We start with an 88-residue minibinder that lays its third helix across a largely helical face of its target, supported by its second helix and the loop between them. The target is a phage gp6-like head-tail connector protein from the Terrabacteria group.

Here is the target: MSENMLEIVKKALLIPVTENYADEELLIHIASCRQLLITTGVPREVAESNSDPLVKALIIIFVKTNFGFKSDGTVRELPKSFDVLLRQLCLVPLASEVHGAPHE

And here is the starting binder: SERRKRRVARALRKAGEDLIEKLGLSKEVAKDLREVTEILANAVLMLPDDEEVDDDDDFKEALIIVVTELAKMPPSKRAAQKKALAVQ

Modelled complex:
């Protein structure tokens, strides 16, 4: 049985599955991250994956950065590791050929 | 600077191998972790000149997140993945 992305993110944030107060906010962040990937050039089928380890990492980092908005009004910036992972998903893997990976 | 980028890239590769060894990861999970580790390391080296990388803790945290997700693979996915590898 496939684990959905909301459950993955809640586990990463240490939010009990029975706690639903954050679900709507988390779903918005998950969708925003996937759209950012698509807009940046990640193929849609990859960006919508629940099993790709890079996509999982990107979504978790995105949510950890944006969830729980700081009360002092400051906007947190995504860490460099997010940008690096995102760029890697966007680039054609010319330097590295992954067996069974989509060409694009 | 490029020296700092190379230092972070080496730290990532070392951290990835240490995690694989420490956690006793399956061959399939270890392979995926090494691929992600290399992707991260190479991407750090390819950052634009105006991007500075001075904090390898950020990248190590990203790697730990990926390892955590790989280690959570259910047994049924492992069996299916093994069969798919044999066919493909």
């Amino acid at each position: 049985m496939s684990e959905n992305m909301l459950e993955i993110v809640k586990k990463a944030l240490l939010i009990p599955v029975t706690e639903n107060y954050a679900d709507e906010e988390l779903l918005i962040h998950i969708a925003s991250c996937r759209q950012l990937l698509i807009t940046t050039g990640v193929p849609r089928e990859v960006a919508e994956s629940n099993s790709d380890p890079l996509v999982k990492a990107l979504i978790i980092i995105f949510v950890k950065t944006n969830f729980g908005f700081k009360s002092d009004g400051t906007v947190r910036e995504l860490p460099k590791s997010f940008d690096v992972l995102l760029r890697q998903l966007c680039l054609v893997p010319l330097a590295s050929e992954v067996h069974g990976a989509p060409h694009e | 600077s490029e020296r700092r980028k190379r230092r972070v890239a080496r730290a990532l590769r070392k951290a990835g191998e240490d995690l694989i060894e420490k956690l006793g990861l399956s061959k399939e999970v270890a392979k995926d972790l090494r691929e992600v580790t290399e992707i991260l390391a190479n991407a750090v080296l390819m950052l634009p000149d105006d991007e500075e990388v001075d904090d390898d803790d950020d990248f190590k945290e990203a790697l730990i997140i990926v390892v955590t997700e790989l280690a959570k693979m259910p047994p049924s996915k492992r069996a299916a993945q093994k069969k798919a590898l044999a066919v493909q």

All the structures and binding effects we discuss are computed predictions, not measurements.

Along the binder's third helix, D58 hydrogen-bonds to target K80 and S81, while F59 rests against both and against V84. Binder E61 forms a salt bridge with target K64, I65 meets target A57 and I60, E69 meets target K56 and I60, and L70 touches target P53. From the second helix, I39 and L40 reach target Q88 and L85. In the loop, L47 and P48 touch target V84 and R87, and E51 pairs with target K80.

Each variant is built on, and compared with, the best design so far, which we call the parent sequence.

We begin with L40R+E61Q; the binder is now predicted to bind less readily. Binder L40 had a hydrophobic partner in target L85, and E61 a charged one in target K64. The variant cannot be placed reliably, so we can only infer a cost from charging the first contact, neutralizing the second, or both.

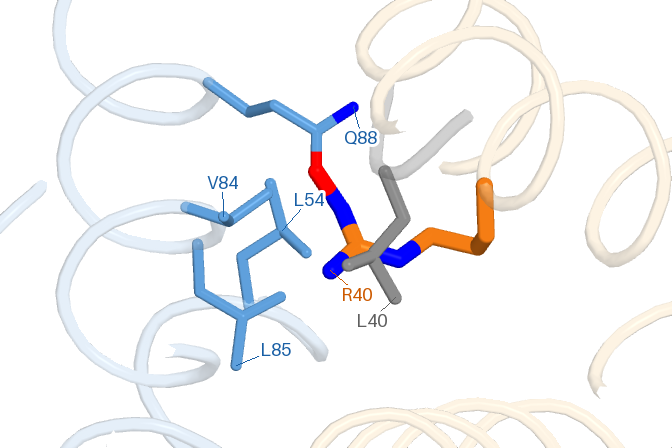
L40R is shown near target L54, V84, L85 and Q88, with the old side chain gray, the new one orange and target residues blue, as in all close-ups. The close-ups each come from a single predicted structure, whose polar contacts are dashed; the text counts only contacts that most of the models share.

Taken as a pair, E61K+E69D appears to disfavor binding in the prediction. Lysine puts a positive charge where the binder paired with target K64, and aspartate shortens the side chain that reached target K56 and I60. Repulsion and lost reach are plausible, though no dependable pose confirms either.

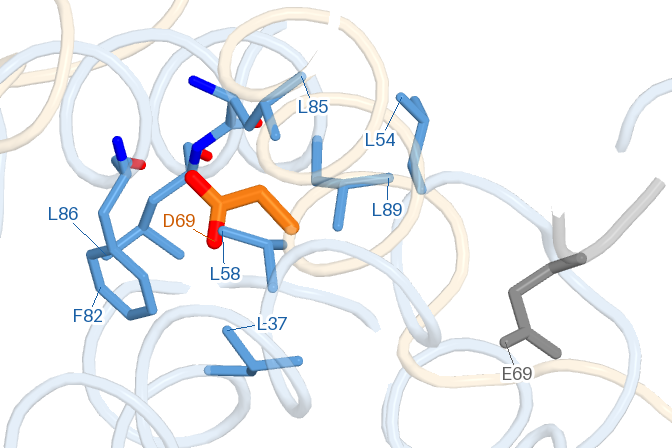
E69D is overlaid on the parent's pose, with target residues including L54, F82 and L85.

Once E35V+F59D is introduced, we expect a weaker binder. E35, in the binder's second helix, had no regular partner, whereas F59 lay against target K80, S81 and V84. The new arrangement is uncertain, but exchanging that broad ring for a small acid seems the likelier cause.

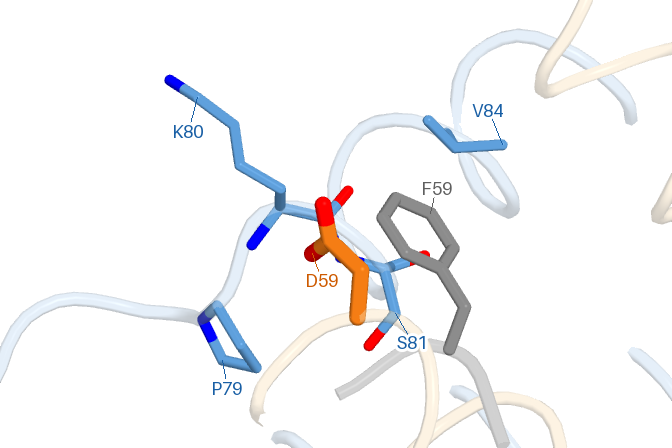
F59D is overlaid on the parent's pose beside target P79, K80, S81 and V84.

The predicted complex with E52Q+F59Q is likely looser than with the parent sequence. Binder E52 only grazed target K80, so suspicion again falls on F59. No clear pose emerges, but a neutral polar side chain may also be a poor substitute for the ring.

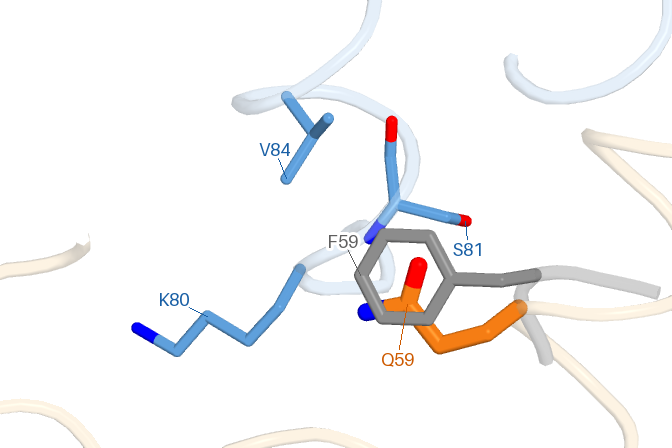
F59Q is shown with target K80, S81 and V84.

Give the binder D58Y+A62K, and it is computed to bind less readily. Binder D58 hydrogen-bonded around target S81, and A62 sat just within reach of target I61, S81 and L85. Larger side chains could crowd this stretch, although we have no trustworthy structure to check. The starting design remains our parent sequence.

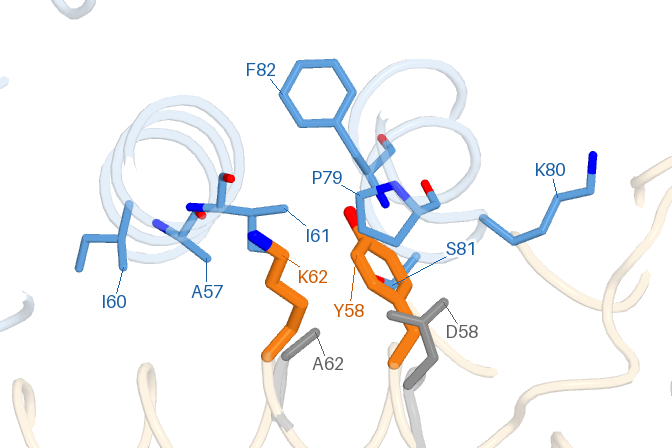
D58Y+A62K is overlaid on the parent's pose, with target residues including I61, K80 and S81.

Taken together, L70S+Q81F appears to favor predicted binding by a large margin. In the binder's fourth helix, Q81 had no lasting contact, but F81 settles against target P53 and L54, while the smaller S70 only brushes P53. The binder shifts, bringing V66 onto target L85, and E69 and M73 onto target P53. Binder I39 and L40 give up their packing against target Q88 and L85, as does D58 against target S81.

An aromatic ring suits a nonpolar proline and leucine patch, and serine may make room for it, but we cannot divide the credit. Both mutations enter the parent sequence.

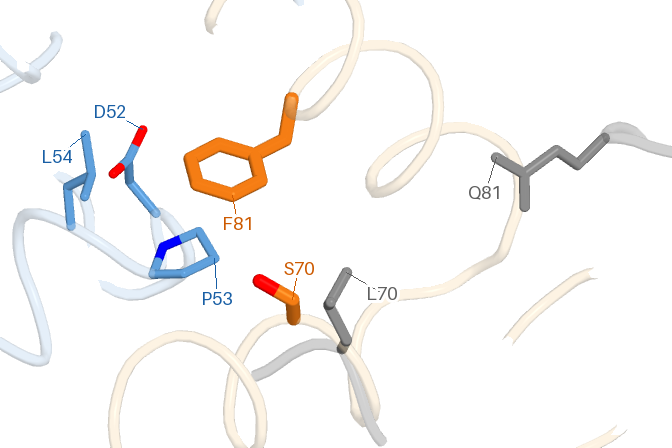
L70S+Q81F is shown by target D52, P53 and L54, with the old binder overlaid on the new pose.

Once M73L+K77Q is introduced, the modelled binder becomes tighter. In the loop after the third helix, M73 touched target P53; leucine keeps that contact and adds target S51. Binder position 77, previously without a steady partner, now skims S51 too. Fuller coverage of this edge may explain the gain, and we carry both mutations forward.

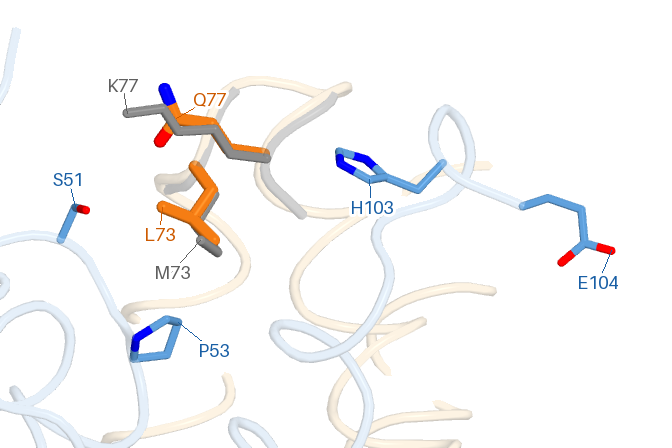
M73L+K77Q is shown with target S51, P53, H103 and E104.

The complex bearing F59Y+E69K is predicted to be far looser than the parent's. Binder E69 had come to lie against target P53 and K56, forming a salt bridge with K56, so lysine could turn attraction into repulsion. Tyrosine also adds a hydroxyl to the ring beside target V84. With the placement unresolved, either mutation could contribute.

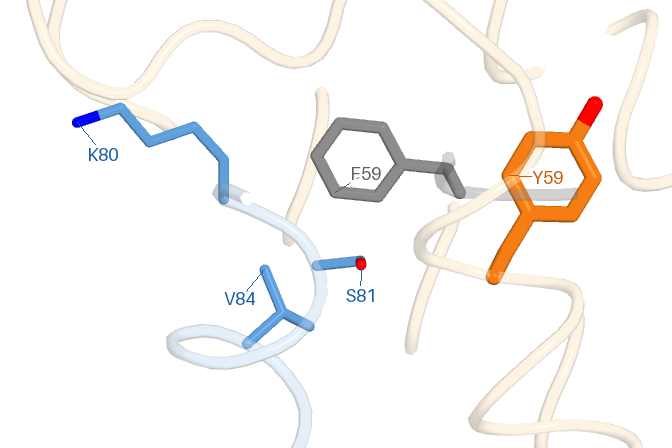
F59Y is overlaid on the parent's pose near target K80, S81 and V84.

Now take I65M+Q77S; the binder is expected to bind much less readily. Binder I65 fitted against target A57 and I60, while Q77 hardly reached target S51. We get no reliable pose, but flexible methionine may fit that hydrophobic patch less well than compact, branched isoleucine.

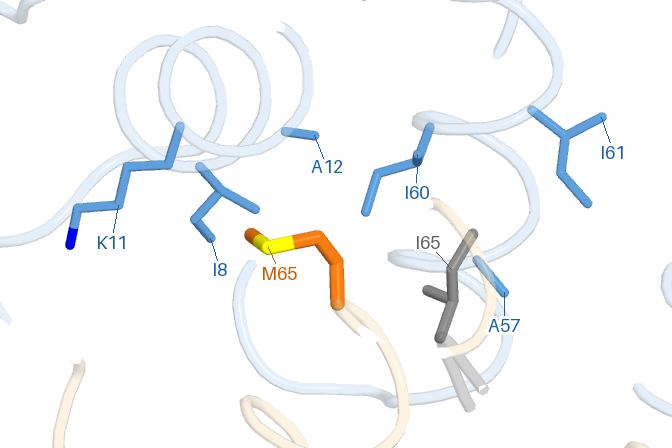
I65M is shown with target I8, K11, A12, A57, I60 and I61.

As a pair, D58H+Q88W appears to disfavor binding in the model. Binder H58 retains contact with target P79 and a backbone hydrogen bond to S81, but loses aspartate's other bonds to that serine. At the binder's tip, W88 keeps target L91 and adds target Q88, while binder L47 and D54 gain contacts with target K80. Added contacts evidently do not guarantee a better prediction, and the cause stays unclear.

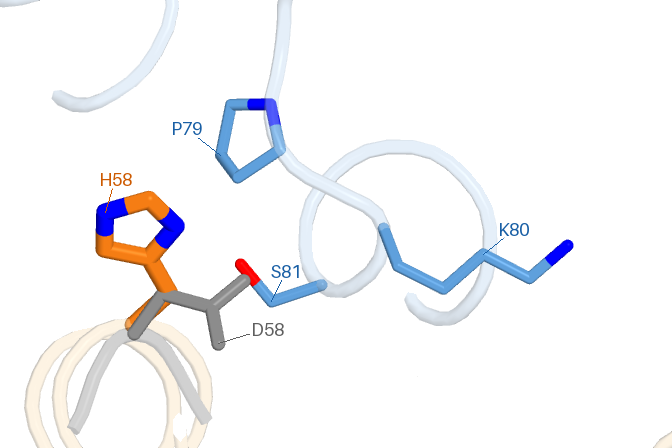
D58H is shown beside target P79, K80 and S81.

With E51W+L73Q in place, we predict a much weaker binder. Binder E51 lay against target K80, and L73 covered target S51 and P53. The variant has no well-defined placement, so the trouble could be tryptophan's bulk in one loop or glutamine's polarity in the other.

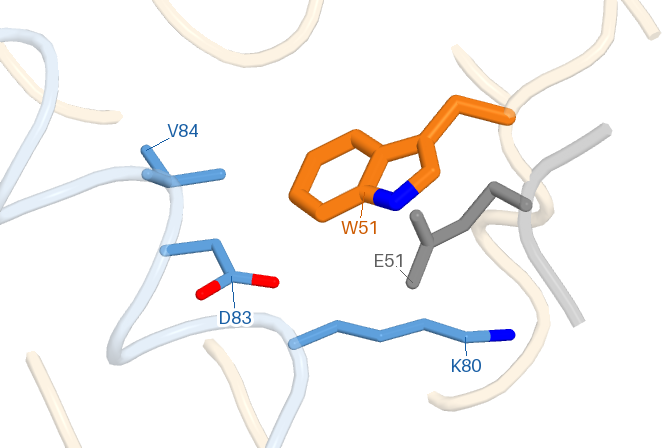
E51W is shown with target K80, D83 and V84.

The computed complex with L40R+E69I is likely far looser than with the parent sequence. Binder L40 was by now only just touching target L85, whereas E69 was paired with target K56. Isoleucine cannot keep that salt bridge, but arginine near a hydrophobic surface may also hurt, and no credible pose separates these explanations.

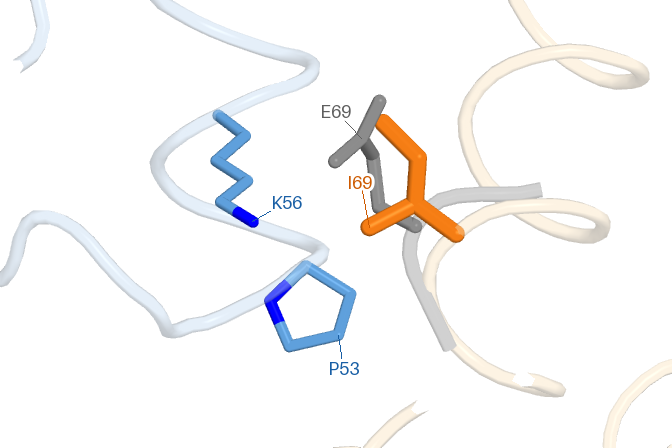
E69I is overlaid on the parent's pose beside target P53 and K56.

Give the binder L73N+Q88E, and it is predicted to bind far less readily. N73 no longer holds target S51 and P53, and binder E88 leaves target L91. The pose moves, restoring the contacts of binder I39 and L40 but pulling F81 off target P53 and L54. A polar residue at binder position 73 again accompanies a large loss, suggesting that leucine helps seat this end.

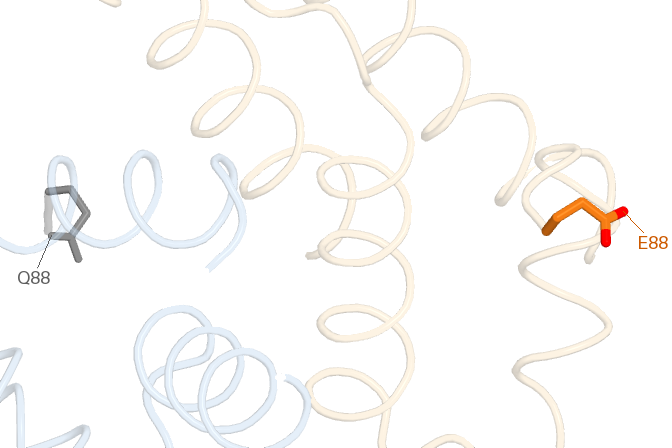
Q88E is shown with the old binder overlaid on the new pose and no target residue close enough to draw.

Taken together, D58P+L85F appears to strongly disfavor modelled binding. Binder P58 keeps target P79 and the backbone bond to S81, without aspartate's other hydrogen bonds. Binder F85 keeps target L54 and adds target Q88. Binder A62 and V87 pick up target L85 and V92, while binder Q88 loses target L91. Proline might strain the third helix, or phenylalanine crowd the fourth, but the contacts do not account for so large a drop.

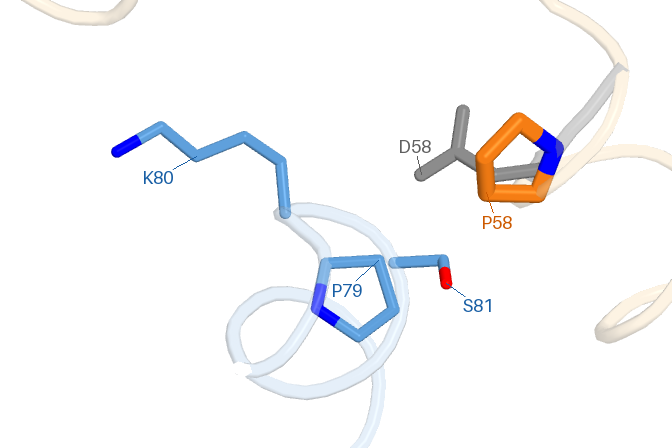
D58P is shown with target P79, K80 and S81.

Once E2R+L12M is introduced, the binder is predicted to become tighter. Both positions lie in its first helix, and neither has steady target contact before or after. Elsewhere, binder L40 and A62 close onto target L85, and L47 onto target K80, while D58 loses hydrogen bonds to target S81, so those bonds seem dispensable. The effect is presumably indirect, perhaps through charge or internal packing. Both mutations join the parent sequence.

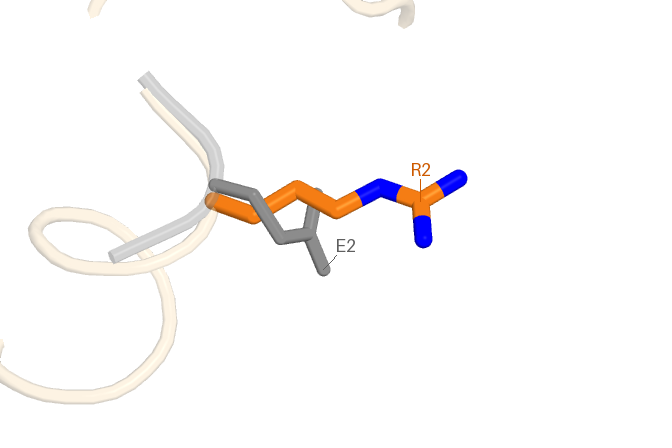
E2R is shown with no target residue near enough to draw.

The complex bearing I65F+V66T is expected to be far looser than the parent's. Binder F65 keeps target A57 and I60 and adds K56, but position 66 trades target L54 and L85 for P53. Binder A62 also leaves target L85, although D58 regains a bond to target S81. The ring may be too bulky, or threonine too polar for the target's leucines.

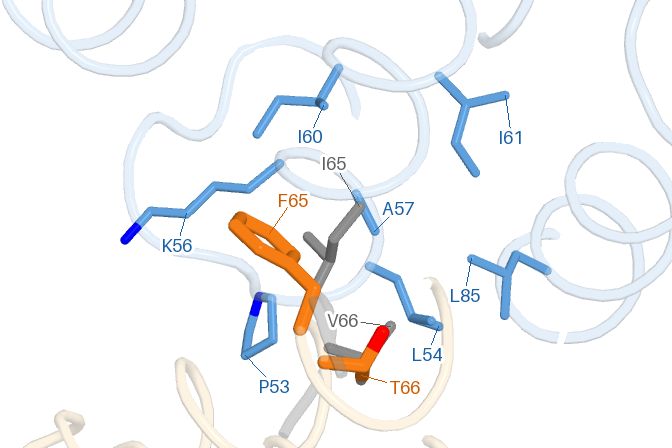
I65F+V66T is shown among target residues including P53, L54, A57, I60 and L85.

Now take L47V+E51W; the binder is computed to bind about as before. Binder position 47 keeps target V84 and swaps K80 for R87. W51 gives up salt bridges with target K80 and R87, but removes a like charge near target D83 and lies across K80, D83 and V84. Binder D58 regains bonds to target S81, while L40 and A62 lose target L85. These changes may cancel, and the parent sequence stays. Tolerance of tryptophan here hints that L73Q was the greater problem in E51W+L73Q.

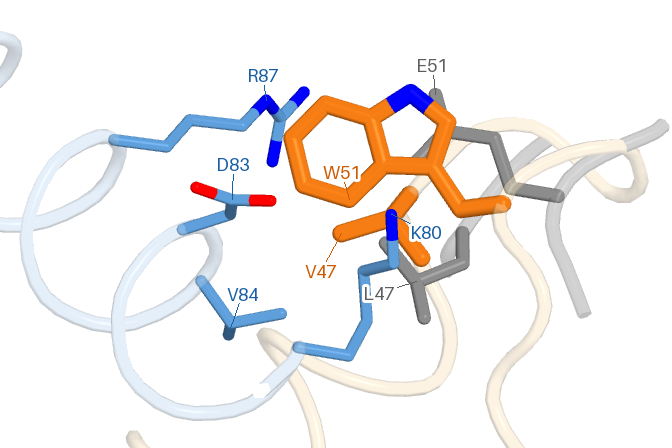
L47V+E51W is shown with target K80, D83, V84 and R87.

Our best design therefore carries E2R+L12M+L70S+M73L+K77Q+Q81F. It is predicted to bind far better than the start, with a confidently modelled interface.

Here is its sequence: SRRRKRRVARAMRKAGEDLIEKLGLSKEVAKDLREVTEILANAVLMLPDDEEVDDDDDFKEALIIVVTESAKLPPSQRAAFKKALAVQ

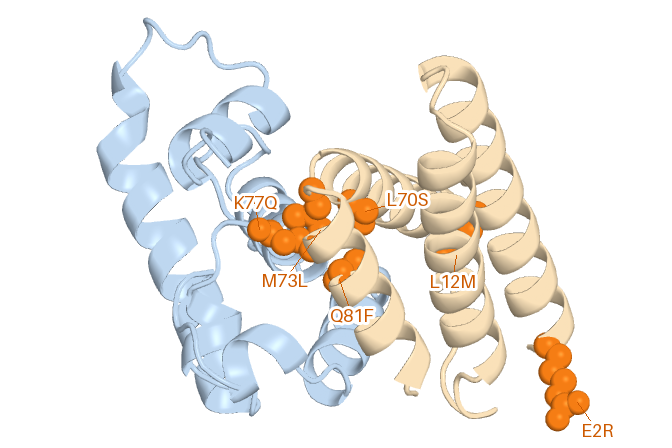
The final complex shows the target in pale blue and the binder in pale orange, with side chains changed from the start as orange spheres.

So what does this target want? The predictions favor nonpolar cover around target P53 and L54: an aromatic ring at binder 81, paired with a small serine at 70, and leucines at 73 and 85. Along the binder's third helix, they favor compact hydrophobic residues, with I65 against target A57 and I60, V66 against target L54 and L85, and A62 joining L40 against target L85. They also favor keeping binder F59 against target K80, S81 and V84.

Around that core, the predictions favor glutamates at binder 61 and 69, facing target K64 and K56, and aspartate at binder 58. Binder K72 pairs with target E3, though it goes untested, and the salt bridges of binder E51 appear exchangeable for packing.

The changes to avoid, in these predictions, are polar residues at binder 59, 66 or 73, arginine at 40, longer or bulkier side chains at 62 and 65, and loss of the acids at 58, 61 and 69. Because the mutations all come in pairs, each of these single-position preferences remains an inference.